Interviewer: A proline, flanked by acidic residues on one side and two glycines on the other, marks the loop at this site. The target is a carboxypeptidase regulatory-like domain-containing protein from Planctomycetaceae, possibly a single domain, and the binder is an antibody Fv.

The target sequence: MNSVRQTSLSLFARISMICGLVAFTGCGGSGDPIPMLVPVTGMVEYLGKPLAGAAVSFSPQQAAETGSQRTSLGRTDENGVFTLMYNADYEGAIIGSHIVRISKLEGTDEEPGGEMLPSKYNAQSTLTETVSADGTNDFFFQLKK

The starting heavy chain (HC) and light chain (LC): VH: DVQLQESGPGLVKPSQSLSLTCTVTGYSDIEFLTLNWIRQFPGNKLEWMGYINQFGKTYYNPSLKSRISITRDTSKNQFFLQLNSVTTEDTATYYCAIINDDFDYWGQGTLVTVSA VL: DIVLTQSPTIMSVSPGEKVTLTCSASSSISSNFLYWYQQKPGSSPKVWIYSASKLASGVPARFSGSGSGTSYSLTISSMEAEDAASYFCLQTSKVPFTFGGGTKLELK

Predicted complex (target, then binder):
């Protein structure tokens, strides 16, 4: 069971097998265990300029110890900076090799268009990065046409 | 090797809801896809109905937005279309499609007839 | 909404003739988001040209696309029997995405 994409409520059940003084980690726990996560940040430029409002995904190539292979997502700010979120509650990404995808839609949030970036950075991406347990996970992506 | 396949009932009665499923095979990270629903009327006119993007956000054709819902289940590699309160004017062939430059895939289409 | 107008609606051509299909937009669009699709009866549309001028994989070199702003065209330098089909333009510059009404290209 290596693809855990549920936001279930039952993490609580694993903790209750221990005495009642054991603090339950995480409010709103899912039914699935959360793997070890490390913080991941980075920056995206397109044609030499910070790229705001882009979606960045890190998809693990191997499952974590819990069986999870969940993609972590981030969105770049006005300075092209992103921080990855594993889910709504936990920041970071699974340790290991990831396929990276970067996407930015044309137009505005109200009237978006199609994909602005070459498909080699998104649907057909071969970008890879390694998320390390004991290193700085701060990645820079300089995208070209 | 990417394939899209529409499925669902081919006949729907007026005033009921049309529900279709698009199943994606040959691609593992469908949450990063933008998936479009498109229909083709008798007489061959094509109409873009809406899409769901990589954030799970939907955009609908204004002609349909009070009646249409597009959703997905990334764990099943599936996207869904619901069109409420159908009339005979909704008789069409329905496609799901990925449209991203040369990364462009359409299902075979499924004919939905709205008839009493 | 950006309206795409295709002309002619139907065109009959002899083998070897040059074919030009047009797609006019009601407002300016980026050529990066202008598509042409070929559709034969009983089949789904197939991308033929993307980004206004780039040929999709497997499309014969006799096809070309051009244009910018509000005016776009698809050209076949020499008509072949297999080119008989309906051709549609599509814009994805902003939602709602819109198709042209299509041109049915027939072999004379």
């Amino acid at each position: 069971m290596n693809s855990v994409r549920q936001t279930s409520l039952s993490l609580f059940a694993r903790i209750s097998m221990i005495c009642g003084l054991v603090a339950f980690t995480g409010c709103g726990g899912s039914g699935d265990p959360i793997p070890m996560l490390v913080p991941v940040t980075g920056m995206v430029e397109y044609l030499g300029k910070p790229l705001a409002g882009a979606a960045v995904s890190f998809s693990p190539q191997q499952a974590a110890e819990t069986g999870s292979q969940r993609t972590s997502l981030g969105r770049t700010d006005e300075n092209g900076v992103f921080t990855l979120m594993y889910n709504a509650d936990y920041e970071g990404a699974i340790i290991g090799s990831h396929i990276v995808r970067i996407s930015k839609l044309e137009g505005t949030d109200e009237e978006p268009g199609g994909e602005m970036l070459p498909s080699k950075y998104n649907a057909q991406s071969t970008l890879t990065e390694t998320v390390s347990a004991d290193g700085t996970n701060d990645f820079f992506f300089q995208l070209k046409k | 090797d990417v394939q899209l396949q529409e499925s669902g009932p081919g006949l729907v009665k007026p005033s009921q809801s049309l529900s279709l499923t698009c199943t994606v095979t040959g691609y593992s990270d469908i949450e990063f896809l933008t998936l479009n629903w498109i229909r083709q009327f008798p007489g061959n006119k094509l109409e873009w109905m809406g899409y769901i993007n990589q954030f799970g956000k939907t955009y609908y054709n204004p002609s349909l937005k009070s009646r249409i819902s597009i959703t997905r289940d990334t764990s099943k590699n599936q996207f869904f279309l619901q069109l409420n309160s159908v009339t005979t004017e909704d008789t069409a062939t329905y496609y799901c499609a990925i449209i991203n430059d040369d990364f462009d895939y359409w299902g075979q289409g499924t004919l939905v007839t709205v008839s009493a | 909404d950006i309206v795409l107008t295709q002309s002619p609606t139907i065109m009959s051509v002899s083998p070897g003739e040059k074919v030009t299909l047009t797609c006019s937009a009601s407002s300016s669009i980026s050529s990066n988001f202008l598509y042409w699709y070929q559709q034969k009866p009983g089949s789904s549309p197939k991308v033929w040209i993307y980004s206004a001028s780039k040929l999709a994989s497997g499309v014969p070199a006799r096809f070309s696309g051009s244009g910018s702003g509000t005016s776009y065209s698809l050209t076949i330098s020499s008509m072949e029997a297999e080119d008989a089909a309906s051709y549609f333009c599509l814009q994805t510059s902003k939602v709602p995405f819109t198709f042209g009404g299509g041109t049915k290209l027939e072999l004379k």

How should we read the comparisons?

Designer: Every structure is computed, and every effect comes from comparing predicted interfaces rather than from measurement. Numbering runs sequentially along each chain. Binder residues carry HC or LC, and contacts without a chain label belong to the target. The proline is target P112, and the site also includes nearby strands.

Interviewer: What happens with HC N100R in CDR-H3 and LC K94N in CDR-L3?

Designer: The pair is predicted to destabilize the complex severely, so the start remains the running best. Originally, HC N100 rests against target E115 and hydrogen bonds to N122, while LC K94 forms a salt bridge with E111. The variant cannot be placed reliably on the target. Arginine may be too long, or the lost charge may matter, but the two mutations cannot be separated.

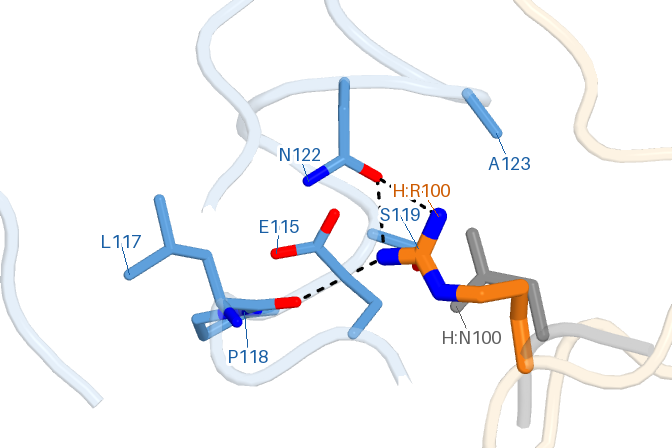
HC N100R near target E115 and N122, with the old side chain gray, the new one orange and the target's residues blue. The close-ups each come from a single predicted structure, whose polar contacts are dashed; the text follows the consensus of the predictions, so the two can differ.

Interviewer: How about HC E31D in CDR-H1 with HC N100Q?

Designer: This variant scores above the start and becomes the running best. HC Q100 keeps the contacts with target E115 and N122 and also reaches S119. HC D31 gives up the salt bridge to R5, while HC D29 loses its bridge to R101 and HC F32 leaves S57. The longer amide plausibly fills the space better, though it has no separate test.

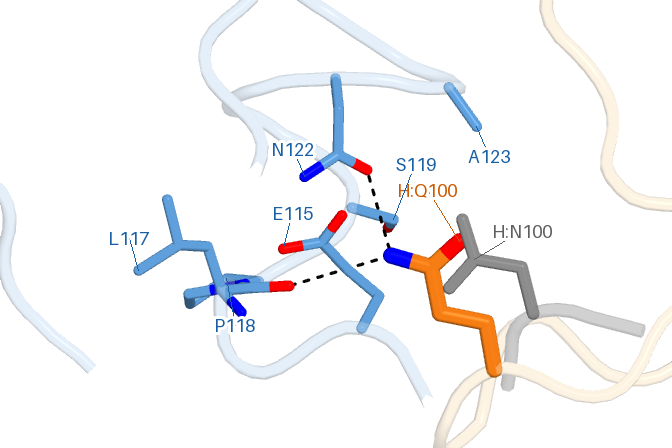
HC N100Q beside target E115, S119 and N122.

Interviewer: What about LC F33Y in CDR-L1 with LC K94R?

Designer: Together they are predicted to weaken binding, and neither is kept. LC F33 lies across target E106, G114, E115 and M116, whereas tyrosine holds only the first two. LC R94 stays positive but loses the E111 salt bridge and merely grazes the loop. HC F32 regains S57, yet these conservative swaps seem to fit less well overall.

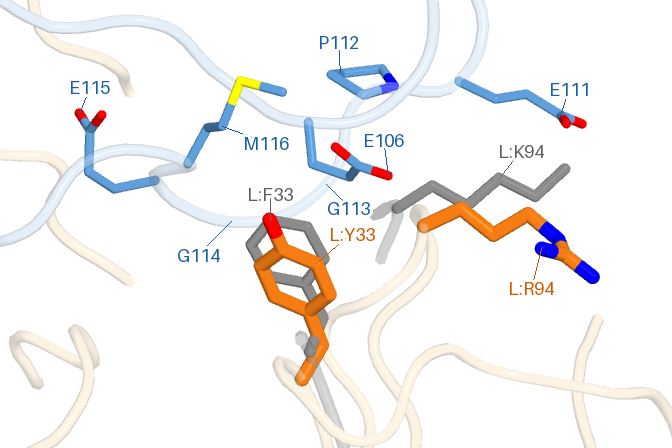
LC F33Y and LC K94R with target E106 and E111 through M116.

Interviewer: And HC K57Y in CDR-H2 with LC F33H?

Designer: That scores below the running best. HC position 57 has no lasting target contact with either side chain. Histidine at LC 33 loses E115 and M116, just as tyrosine does, which suggests that this patch prefers a wholly nonpolar ring.

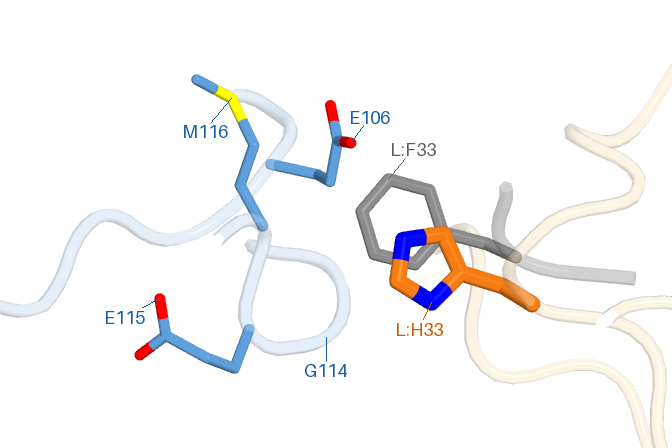
LC F33H with target E106, G114, E115 and M116.

Interviewer: What comes of HC Y59W in CDR-H2 and LC V95G in CDR-L3?

Designer: They score level with the running best and are not adopted. Tryptophan still covers target P112 but loses the tyrosine's hydrogen bond to the D109 backbone. Glycine gives up the valine's packing on E111 and P112, but keeps the backbone bond to P112 and adds one to E111. Elsewhere, HC F55 and LC K94 gain packing while HC Y27 loses some, so the changes may cancel.

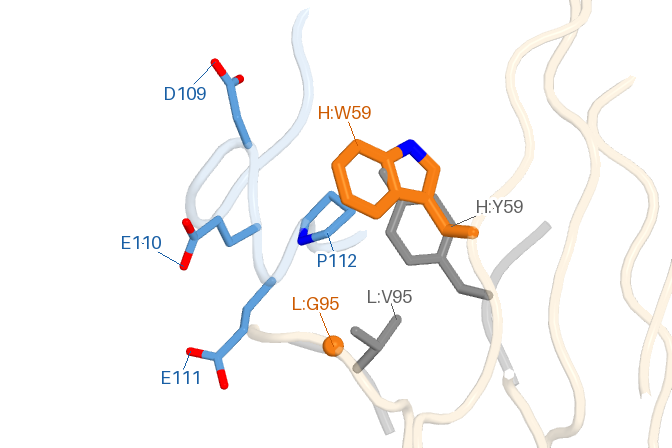
HC Y59W and LC V95G around target D109 through P112.

Interviewer: Take HC F103L in CDR-H3 with LC F97Y in CDR-L3.

Designer: Predicted binding weakens, so both are dropped. HC F103 spans target S119, A123 and Q124, but leucine reaches only Q124. LC Y97 stays against G113 and adds hydrogen bonds to the backbone of G113 and G114. The lost ring may outweigh those bonds, although burying a hydroxyl can carry its own cost.

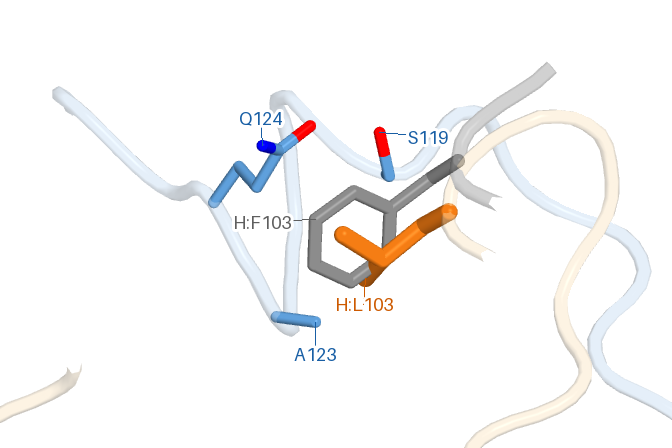
HC F103L beside target S119, A123 and Q124.

Interviewer: How do LC N32T in CDR-L1 and LC F97L fare?

Designer: They are predicted to destabilize the complex. Neither residue at LC 32 engages the target consistently, and leucine at LC 97 loses the phenylalanine's contact with G113. Glycine leaves the backbone exposed, and a flat ring probably covers it better than a branched side chain.

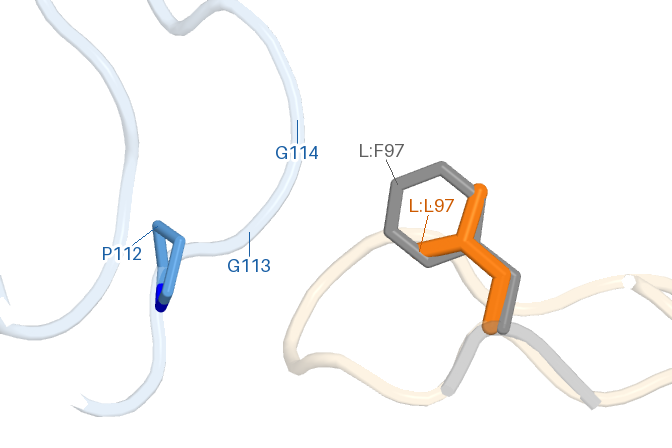
LC F97L near target P112, G113 and G114.

Interviewer: What about HC F32Y in CDR-H1 with HC G56A in CDR-H2?

Designer: This pair is predicted to strengthen binding, and both mutations enter the running best. HC Y32 keeps the ring against target R101 and adds a hydrogen bond to S59 on a strand. HC position 56 stays clear of the target, though alanine could stiffen its loop. This comparison cannot say which mutation helps.

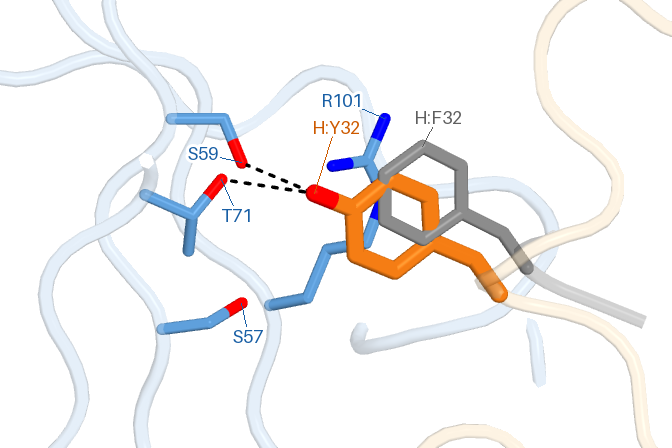
HC F32Y with target S57, S59, T71 and R101.

Interviewer: And HC F55Y in CDR-H2 with LC T92P in CDR-L3?

Designer: The variant scores below the running best and is set aside. Either ring at HC 55 sits against target A55, and either residue at LC 92 makes a backbone hydrogen bond with G114. The contacts do not explain the decline.

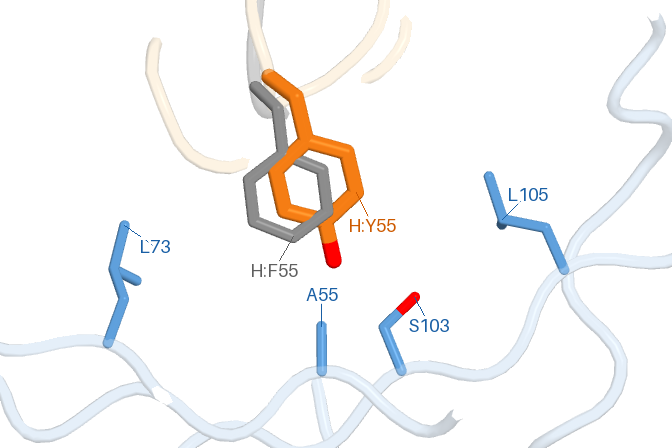
HC F55Y among target A55, L73, S103 and L105.

Interviewer: What does HC Y32F do alone?

Designer: It leaves predicted binding essentially unchanged, so tyrosine stays. Phenylalanine still lies against target R101 but cannot hydrogen bond to S59. HC Q100 also loses a bond to the L117 backbone, while LC K54 no longer sits close to the like-charged K145. The hydroxyl appears dispensable, so the earlier gain cannot simply be credited to it.

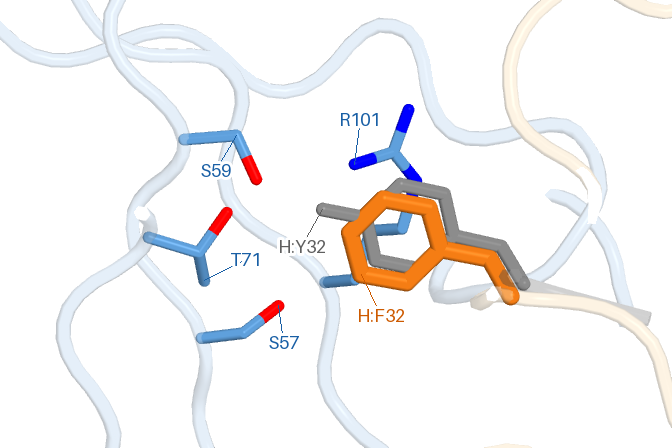
HC Y32F near target S57, S59 and R101.

Interviewer: What happens with HC N53Y in CDR-H2?

Designer: It is predicted to stabilize the complex and joins the running best. Asparagine only brushes target L105, while tyrosine packs against it and hydrogen bonds to S103. The neighbours adjust too: HC Q54 gives up its S103 bond, HC F55 moves from A55 to L73, and HC Y51 gains a bond to the G113 backbone. This mutation stands alone and earns the credit, probably by filling space with a ring that suits leucine and a hydroxyl that suits serine.

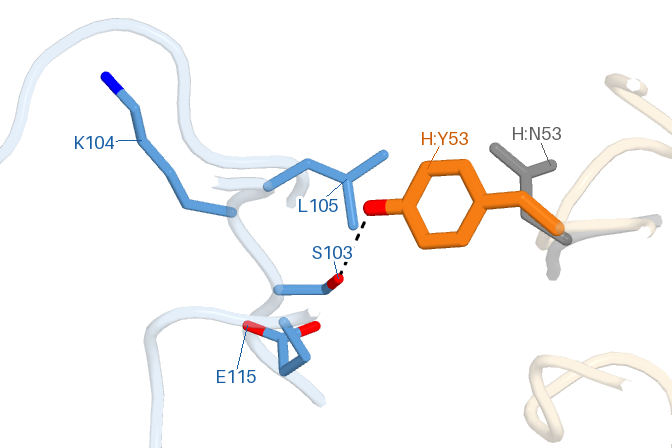
HC N53Y with target S103, K104, L105 and E115.

Interviewer: How does HC Y32E compare?

Designer: It scores below the running best. Glutamate still touches target R101, but forms no salt bridge with it and loses the S59 hydrogen bond. Since phenylalanine manages without that bond, the likelier cost is losing the ring or placing an unpaired charge at the interface.

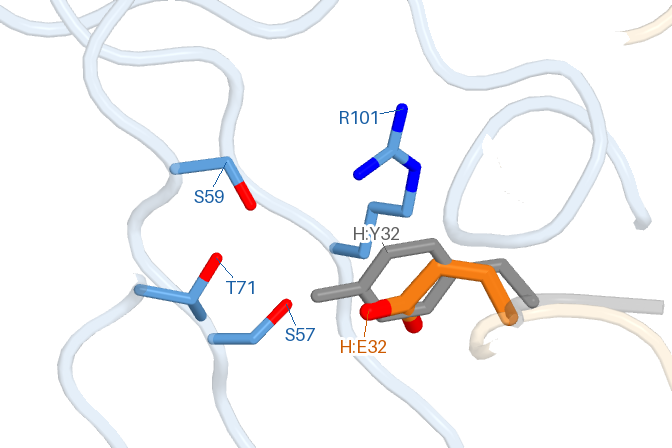
HC Y32E beside target S59 and R101.

Interviewer: And HC A56L with LC S93N in CDR-L3?

Designer: The predicted stability hardly moves, and neither is carried forward. HC 56 remains off the target, and both residues at LC 93 only skim E106, P112 and G113. HC F55 regains A55 while LC K94 loses its E111 salt bridge, hinting that this bridge is not essential.

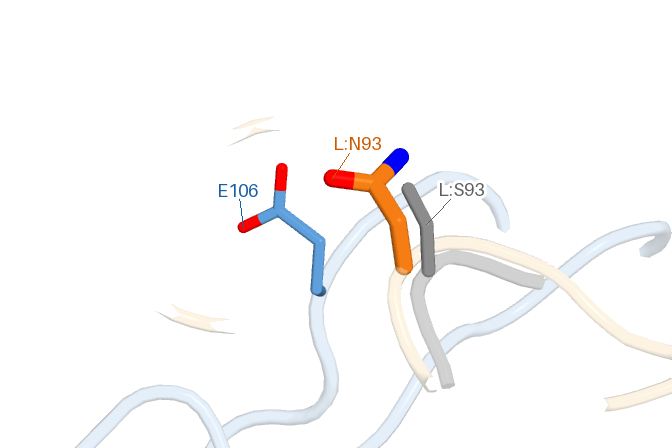
LC S93N near target E106.

Interviewer: What about HC Y32F now that HC Y53 is present?

Designer: It again scores on a par with the running best, which keeps its tyrosine. The hydrogen bond to target S59 disappears, and phenylalanine rests on S57 as well as R101. Either aromatic side chain seems to serve.

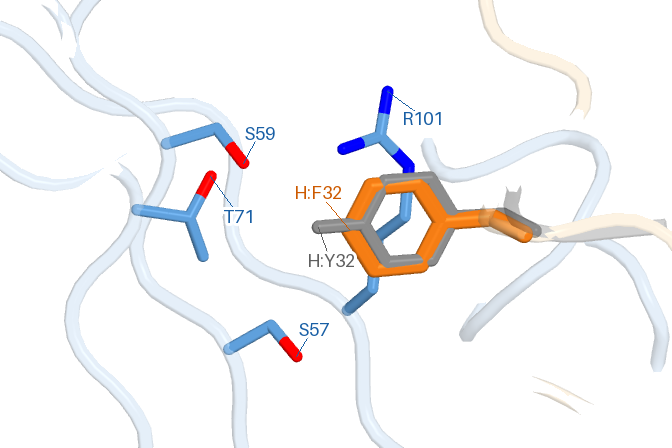
HC Y32F with target S57, S59, T71 and R101.

Interviewer: What comes of HC D31T with HC Y32R?

Designer: They are predicted to weaken binding and are discarded. HC 31 has no persistent contact either way. HC R32 still touches target R101, but loses the S59 bond and brings two positive charges together. Repulsion may contribute, although glutamate also fares poorly here, so the common problem may be a charged chain replacing a ring.

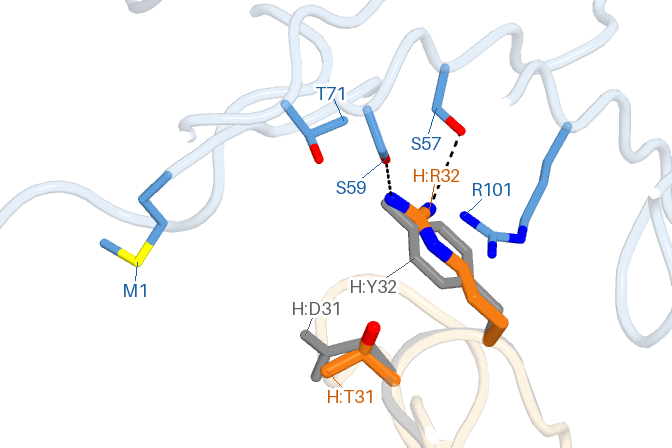
HC Y32R and HC D31T with target S57, S59 and R101.

Interviewer: And HC D29E in CDR-H1 with HC Q100H?

Designer: The pair scores about even with the running best, which stands. Both acids at HC 29 only graze target R101. Histidine retains the glutamine's packing on E115 and S119 and its bond to the L117 backbone, but loses the N122 bond. A new hydrogen bond from LC N32 to K145 may compensate.

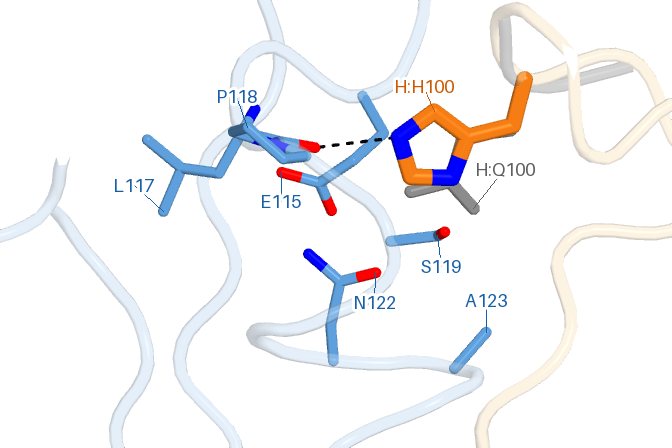
HC Q100H among target E115, L117, S119 and N122.

Interviewer: Which design comes out best overall?

Designer: The one carrying HC E31D, F32Y, N53Y, G56A and N100Q, with the LC unchanged. It scores far above the start and its interface is predicted with confidence, though real binding is unknown.

Its sequences: VH: DVQLQESGPGLVKPSQSLSLTCTVTGYSDIDYLTLNWIRQFPGNKLEWMGYIYQFAKTYYNPSLKSRISITRDTSKNQFFLQLNSVTTEDTATYYCAIIQDDFDYWGQGTLVTVSA VL: DIVLTQSPTIMSVSPGEKVTLTCSASSSISSNFLYWYQQKPGSSPKVWIYSASKLASGVPARFSGSGSGTSYSLTISSMEAEDAASYFCLQTSKVPFTFGGGTKLELK

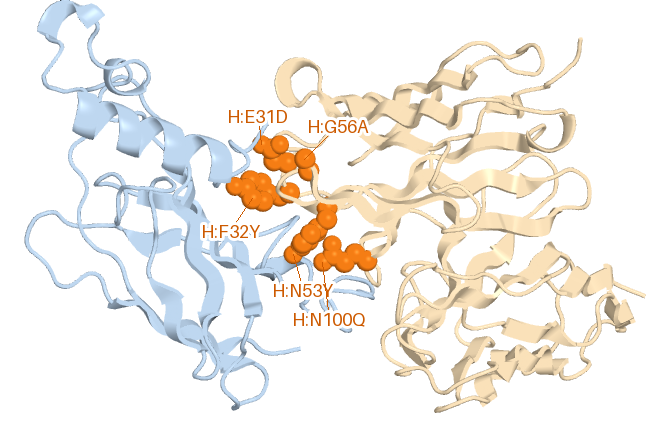
The whole final complex, with the target pale blue, the binder pale orange and side chains that differ from the start as orange spheres.

Interviewer: So what does this target want from a binder?

Designer: The predictions favor aromatic coverage with well-placed neutral hydrogen bonds. On the strands and adjoining loop, they favor tyrosine at HC 53 against target S103 and L105, and tyrosine or phenylalanine at HC 32 against R101. HC 100 suits glutamine beside E115, S119 and N122, with histidine apparently tolerated, and HC 103 suits phenylalanine across S119, A123 and Q124.

Along the proline loop, they favor phenylalanine at LC 33 and LC 97. An aromatic at HC 59 covers target P112, LC 92 and LC 95 supply backbone hydrogen bonds, and LC K94 pairs with E111.

The predictions argue against charge at HC 32. On evidence from paired mutations, they also discourage arginine at HC 100, polar rings at LC 33, and leucine in place of the rings at HC 103 and LC 97.